# Reshaping a minibinder against an MmcQ/YjbR family protein

The surface this binder covers combines exposed aromatic loops, hydrophobic strand residues and a helix bearing an arginine. It belongs to an MmcQ/YjbR family DNA-binding protein from Alphaproteobacteria.

Target sequence: MTLDDYNGFCASLPATNHVVQWGGAHVWKVGTKVFAIGGWDQGRQLFVTFKCSDIAYDVLKEQPGLRPAPYLASRGMKWIQRQTSQSMDDGALEDYLRESHRLVALKLTKQARKELGLGAS

Starting 76-residue minibinder: QIMSLKEVVEEALKEKAEEYKKTGGLSPKAIHDINQIQIFITISAEYSDEEEDIEMGKLFDEGPEETFKEMLEKLL

Modelled complex:
């Protein structure tokens, strides 16, 4: 997945916006909350980080090319970073990004979700 | 036991503080690692009810580079 593919996909999800943080990470939010981070390691490999359900986190966290997102596990937060496509191809990543968007949108207030057109689910 | 946001940030910055002291700057690799720490702080503050955590998130939101440099200097 290229940076353009990542940004294009995240932009296609409802009520999203994008910032480039200091250091060059491409951060996507639904409303005010982060659901995806696109950055890279020492080379030019695009690492993509996203929020998981409890079950998905437990399945994904030890698969080759995936890891618990740096620093977040110590706080009990269930986010996965995909470093390579070995266990999760780009189509599967898009499915997990859509789920991350859904999970994070649930953390918005009901009023904010209604104003953004996201519904109650 | 779940670590506090401050404890996680200080542990994550430990090696970076030593590098910063020795070189007087931040390498491209160090900036990449700190970018991940910045994102961690932003996300962690979103889920916290503690005023210290919320204020830390705000400081990094307003001036991330300056805030990191101040924290690195404090840890030296």

The binder's helix 2 supplies most of the interface, meeting target W22, Y71, L72 and M77, while its N-terminus lies along target S74 and R75. Nothing here is assayed: all structures and effects on binding are model predictions. Each round makes substitutions in the baseline, the best binder so far.

## Round 1

I34->L/S44->E leaves predicted affinity about the same. Both sit in helix 2, where leucine keeps isoleucine's contact with target W22. Glutamate reaches target M77 and forms a salt bridge with target R75, but binder D53 loses its own bridge to that arginine, suggesting an exchange with no net gain. Neither substitution is kept.

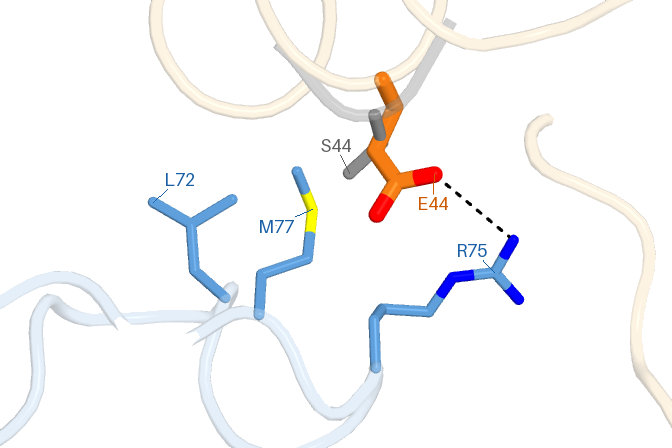
S44->E beside target L72, R75 and M77, with the old side chain gray, the new one orange and target residues blue. In every panel, a dashed line is a polar contact in that particular model; the text follows the consensus of the predictions, so the two can differ.

## Round 2

Q36->M has no clear predicted effect and is dropped. This helix 2 glutamine only grazes target Y71 and Q81, and methionine finds no lasting partner, so the extra hydrophobicity apparently goes unused.

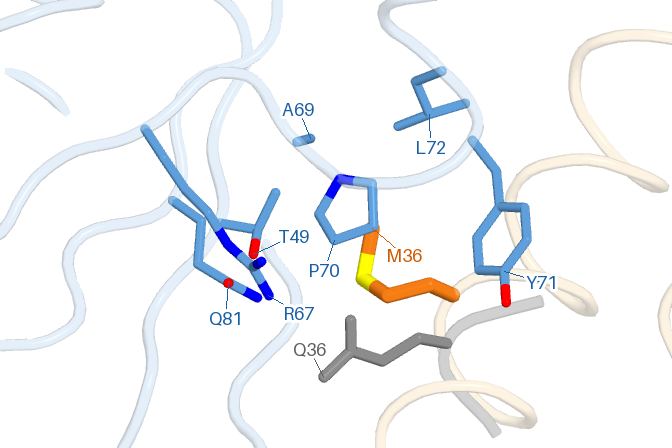
Q36->M near target P70, Y71 and Q81.

## Round 3

With Y47->L, predicted binding is essentially unchanged. At the end of helix 2, tyrosine touches target M77 and K107, whereas leucine retains only M77. The binder also loses D53's salt bridge and the backbone hydrogen bond from M3 to target S74, without evident cost. Tyrosine stays.

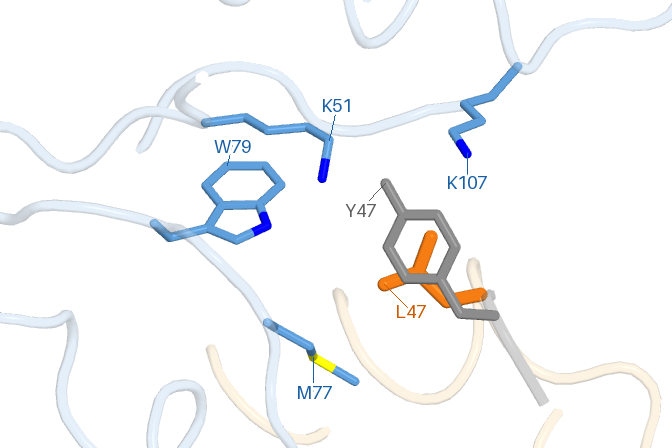
Y47->L with target K51, M77, W79 and K107.

## Round 4

S4->E/I39->F/F68->W is predicted to bind about as tightly as the baseline. In helix 2, binder I39 touches target I37; phenylalanine adds target W22, W40, T49, L72 and W79. Binder position 4 remains peripheral, and position 68 stays off the interface. The contacts do not explain why so much extra packing brings no benefit, and the set is discarded.

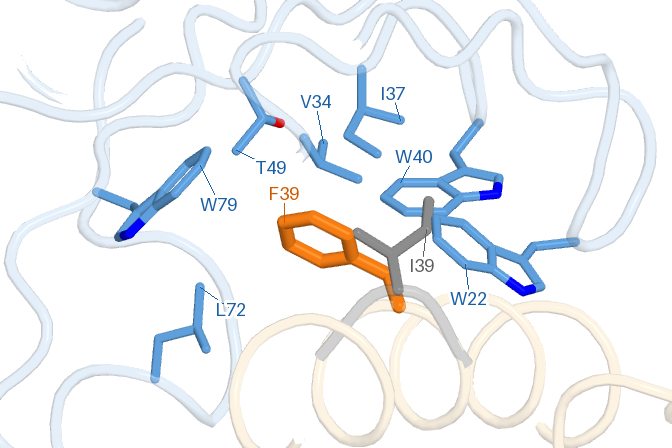
I39->F among target W22, I37, W40, T49, L72 and W79.

## Round 5

Predicted affinity decreases with D33->L/N35->L/D53->Q, so the baseline stands. Beforehand, binder N35 touches target G23, binder D53 pairs with target R75, and binder D33 has no stable partner. The variant cannot be placed reliably, leaving its contacts unknown. Losing the salt bridge is an incomplete explanation, since rounds 1 and 3 tolerate that loss.

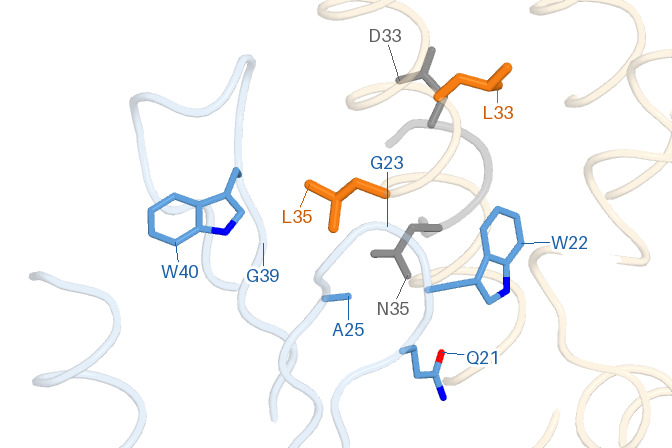
N35->L and D33->L near target W22, G23 and W40.

## Round 6

The predicted effect of M3->L/Q38->L/F40->Y is neutral. Binder L3 preserves the hydrogen bonds to target S74 and R75, as backbone interactions often allow, and binder L38 rests against target W22. The new tyrosine hydrogen-bonds to target T49 and Q81. Contacts lost by binder H32, N35 and I39 may offset these gains; nothing is carried forward.

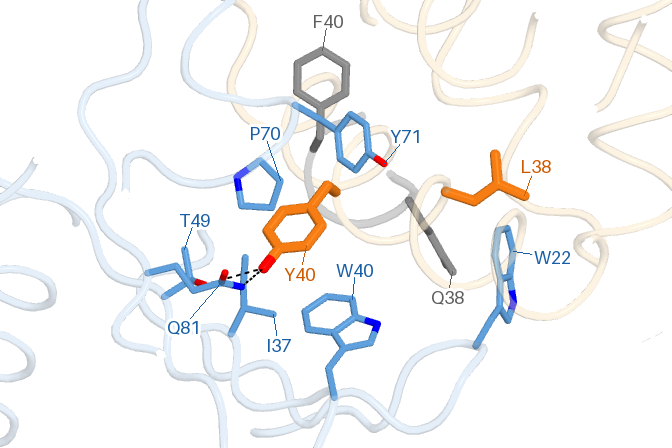
F40->Y and Q38->L with target W22, T49, Y71 and Q81.

## Round 7

A12->R/I37->V/S48->D gives a far poorer predicted binder and is rejected. In the baseline, binder A12 in helix 1 and I37 in helix 2 both meet target Y71, while binder S48 skims target R75. No dependable arrangement emerges for the variant. A long, charged arginine might crowd the tyrosine, but that substitution is not tested alone.

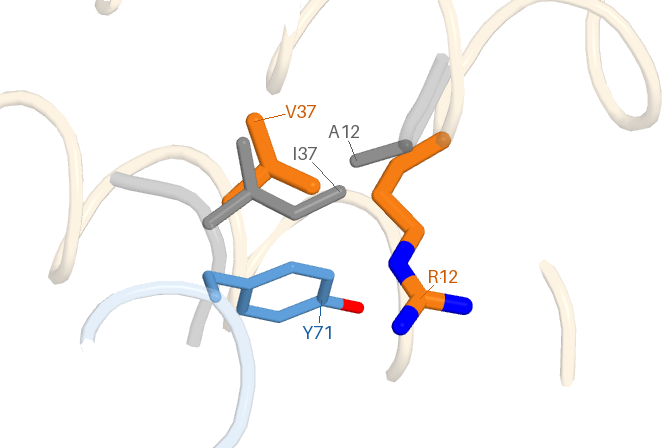
A12->R and I37->V around target Y71.

## Round 8

S48->E leaves predicted affinity level and is not adopted. Either side chain at this loop position only brushes target R75. An opposite charge nearby does not guarantee a salt bridge.

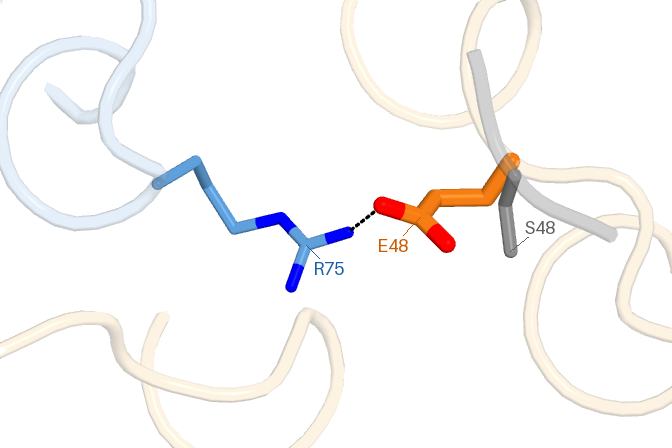
S48->E near target R75.

## Round 9

N35->I is predicted to strengthen binding and enters the baseline. Asparagine in helix 2 lies against target G23, whereas isoleucine only grazes target W22. The gains appear elsewhere: binder H32 meets target F47, and binder D33 hydrogen-bonds to target Y71, although binder M3 loses its bond to target S74. The benefit may therefore come from a shift in how the helix sits.

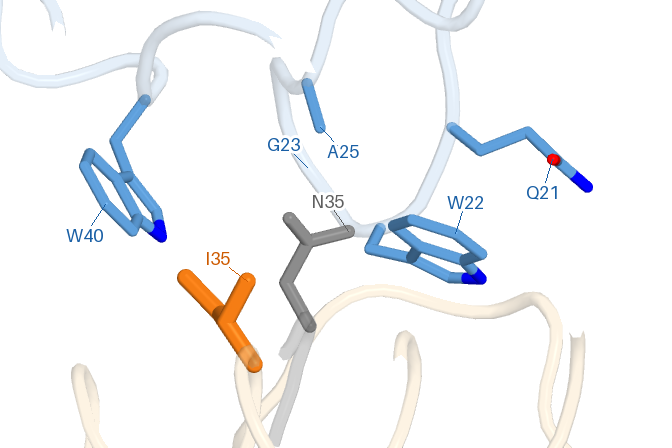
N35->I beside target Q21, W22 and G23.

## Round 10

P28->A/F40->A/L59->K is predicted to bind more weakly and is set aside. Binder F40, midway along helix 2, touches target Y71, L72 and R75; alanine keeps the first two. Binder M3 regains its bond to target S74, but binder I39 and T42 lose target W22. Positions 28 and 59 have no stable target partners, yet could affect the binder's fold, so the cause is unresolved.

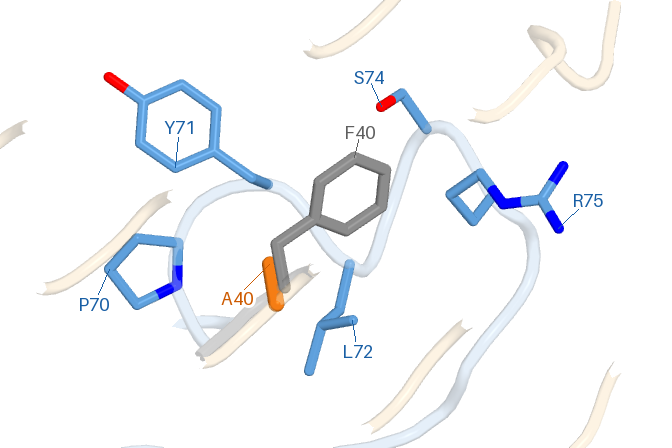
F40->A with target Y71, L72 and R75.

## Round 11

For D33->S/Y47->D, the predicted effect is negative. Serine gives up aspartate's hydrogen bond to target Y71. At binder position 47, aspartate loses target K107 and puts a charge against hydrophobic target M77. Since leucine also loses K107 without penalty in round 3, the charge or the missing hydrogen bond seems the likelier cause. Both substitutions are dropped.

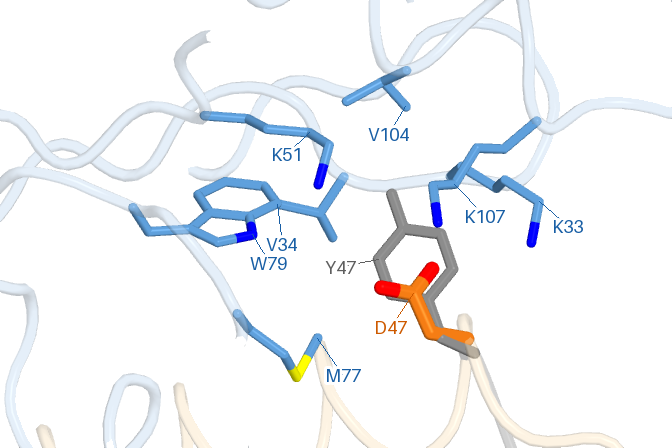
Y47->D near target K33, M77 and K107.

## Round 12

I2->T makes little difference to predicted binding. Isoleucine in the N-terminal loop leans on target R75, while threonine has no persistent contact, suggesting that this interaction contributes little. The baseline is unchanged.

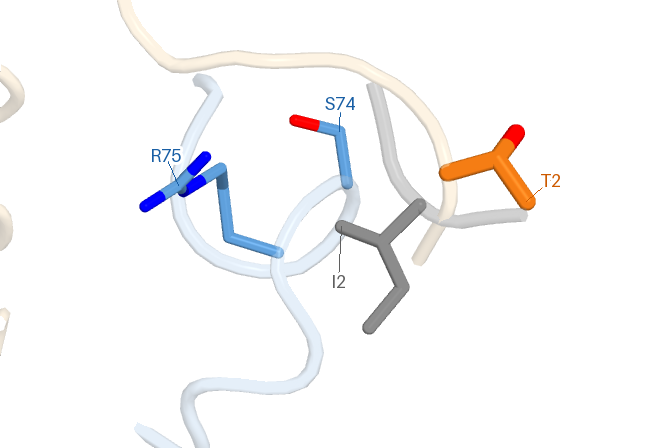
I2->T beside target S74 and R75.

## Round 13

Predicted affinity decreases sharply with F40->W/Y47->P, and the pair is rejected. The original rings cover target Y71, L72, R75, M77 and K107; the variant's placement is too uncertain to interpret. Tryptophan may be too bulky, and proline, lacking a backbone amide hydrogen, may distort the end of helix 2.

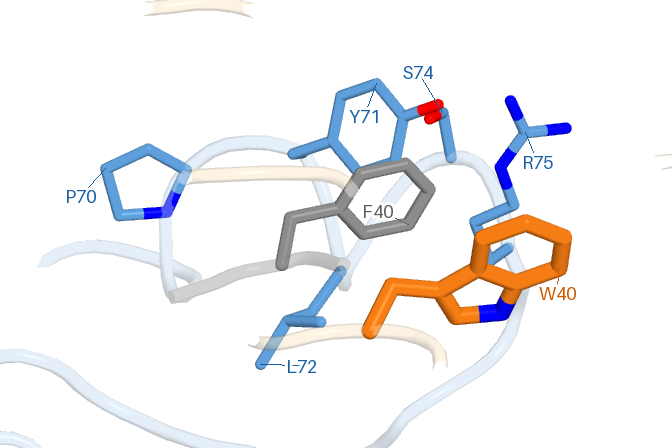
F40->W with target Y71, L72 and R75.

## Round 14

H32->F/F40->A/D61->N is predicted to weaken binding and is not kept. Phenylalanine early in helix 2 adds target W40 to histidine's contact with target F47. Alanine again gives up target R75, and binder loop position 61 remains marginal. Binder E46 also loses its packing against target K33, so the losses may outweigh the new aromatic contact.

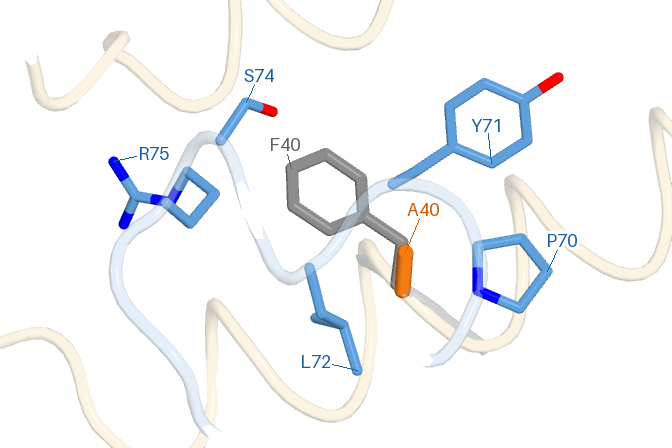
F40->A near target P70, Y71, L72 and R75.

## Round 15

I2->F/H32->F/F40->A is predicted to bind more tightly, and all three join the baseline. Binder F2 spreads across target S74, R75 and G76, where isoleucine reaches only R75. Binder F32 covers target W40, D41 and F47, while binder A40 keeps target Y71 and L72. Binder M3 recovers its bond to target S74, as in both earlier variants containing F40->A.

The contrast with round 14 points toward F2, whose ring may compensate for the smaller residue 40. That round also changes D61, however, so the credit is not isolated.

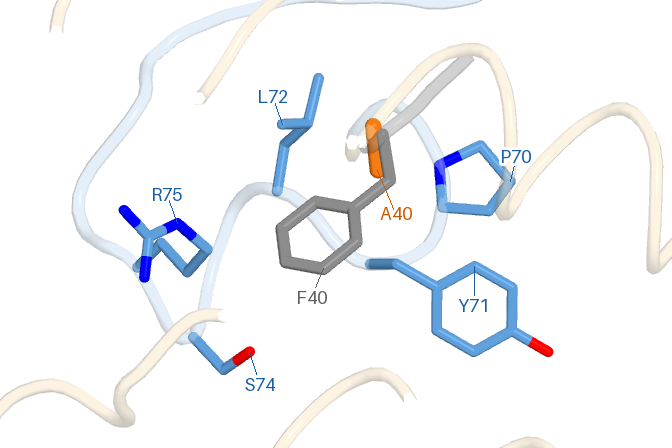
F40->A beside target Y71, L72, S74 and R75.

## Round 16

F32->Y/I37->L/T67->S yields a poorer predicted binder and is discarded. Tyrosine retains phenylalanine's partners, leucine still meets target Y71, and position 67 in helix 4 stays off the interface. However, hydrogen bonds from binder Q36 to target Q81 and binder S44 to target R75 disappear. Even conservative substitutions may disturb their neighbors' geometry.

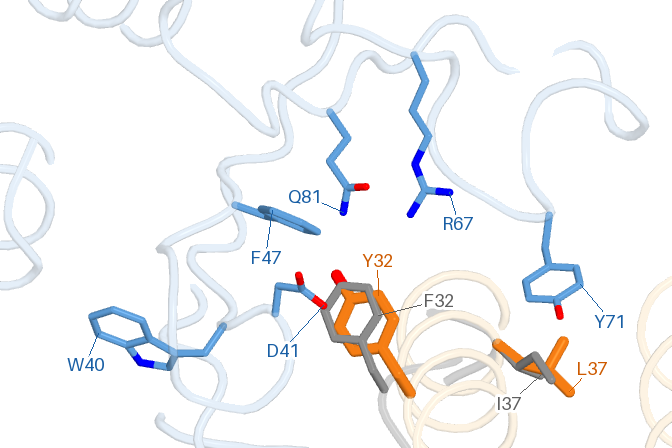
F32->Y and I37->L with target W40, D41, F47 and Y71.

## Round 17

With S4->T/A12->G, predicted affinity increases, and both are kept. Binder position 4 still only skims target R75, while glycine in helix 1 has less contact with target Y71 than alanine does. Removing the methyl group might give that ring room, but the contacts do not explain the gain or separate the substitutions.

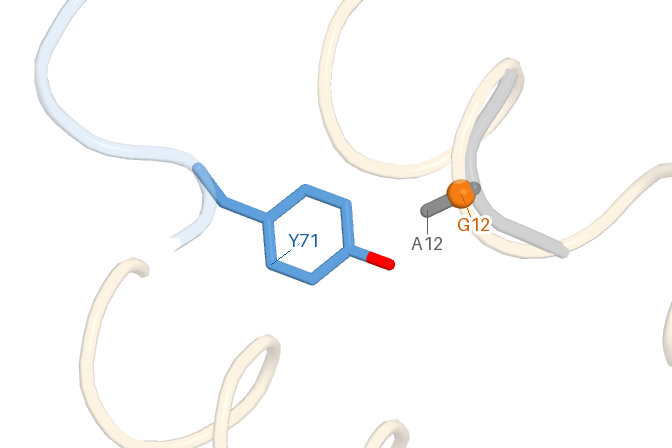
A12->G next to target Y71.

## What this target wants from a binder

The best design carries I2->F/S4->T/A12->G/H32->F/N35->I/F40->A and is predicted to bind far more tightly than the start.

Final sequence: QFMTLKEVVEEGLKEKAEEYKKTGGLSPKAIFDIIQIQIAITISAEYSDEEEDIEMGKLFDEGPEETFKEMLEKLL

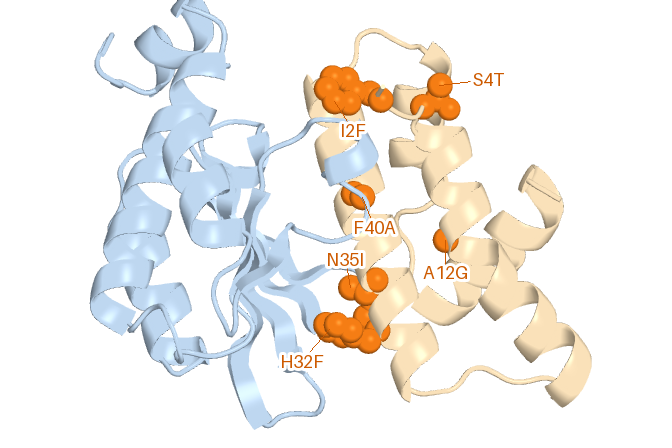
The final complex, with the target pale blue, the binder pale orange and side chains that differ from the start as orange spheres.

The predictions favor a largely hydrophobic helix 2 face: phenylalanine at 32 against target W40 and F47, isoleucines at 35 and 39 by target W22, I37 against target Y71, and I43 against target L72 and W79. Tyrosine or leucine at binder position 47 suits target M77. Polar binder residues complete the modelled interface, with D33 bonding to target Y71, Q36 to target Q81, and S44 and D53 to target R75.

At the N-terminus, they favor phenylalanine at 2 and a backbone lying along target S74. Alanine at 40 is favored only alongside both F2 and F32, and glycine at 12 is tested only with T4.

They disfavor combinations that put arginine at 12, tryptophan at 40, or aspartate or proline at 47, or that replace D33, although none of these is tested alone. Extra contacts by themselves do not ensure tighter predicted binding.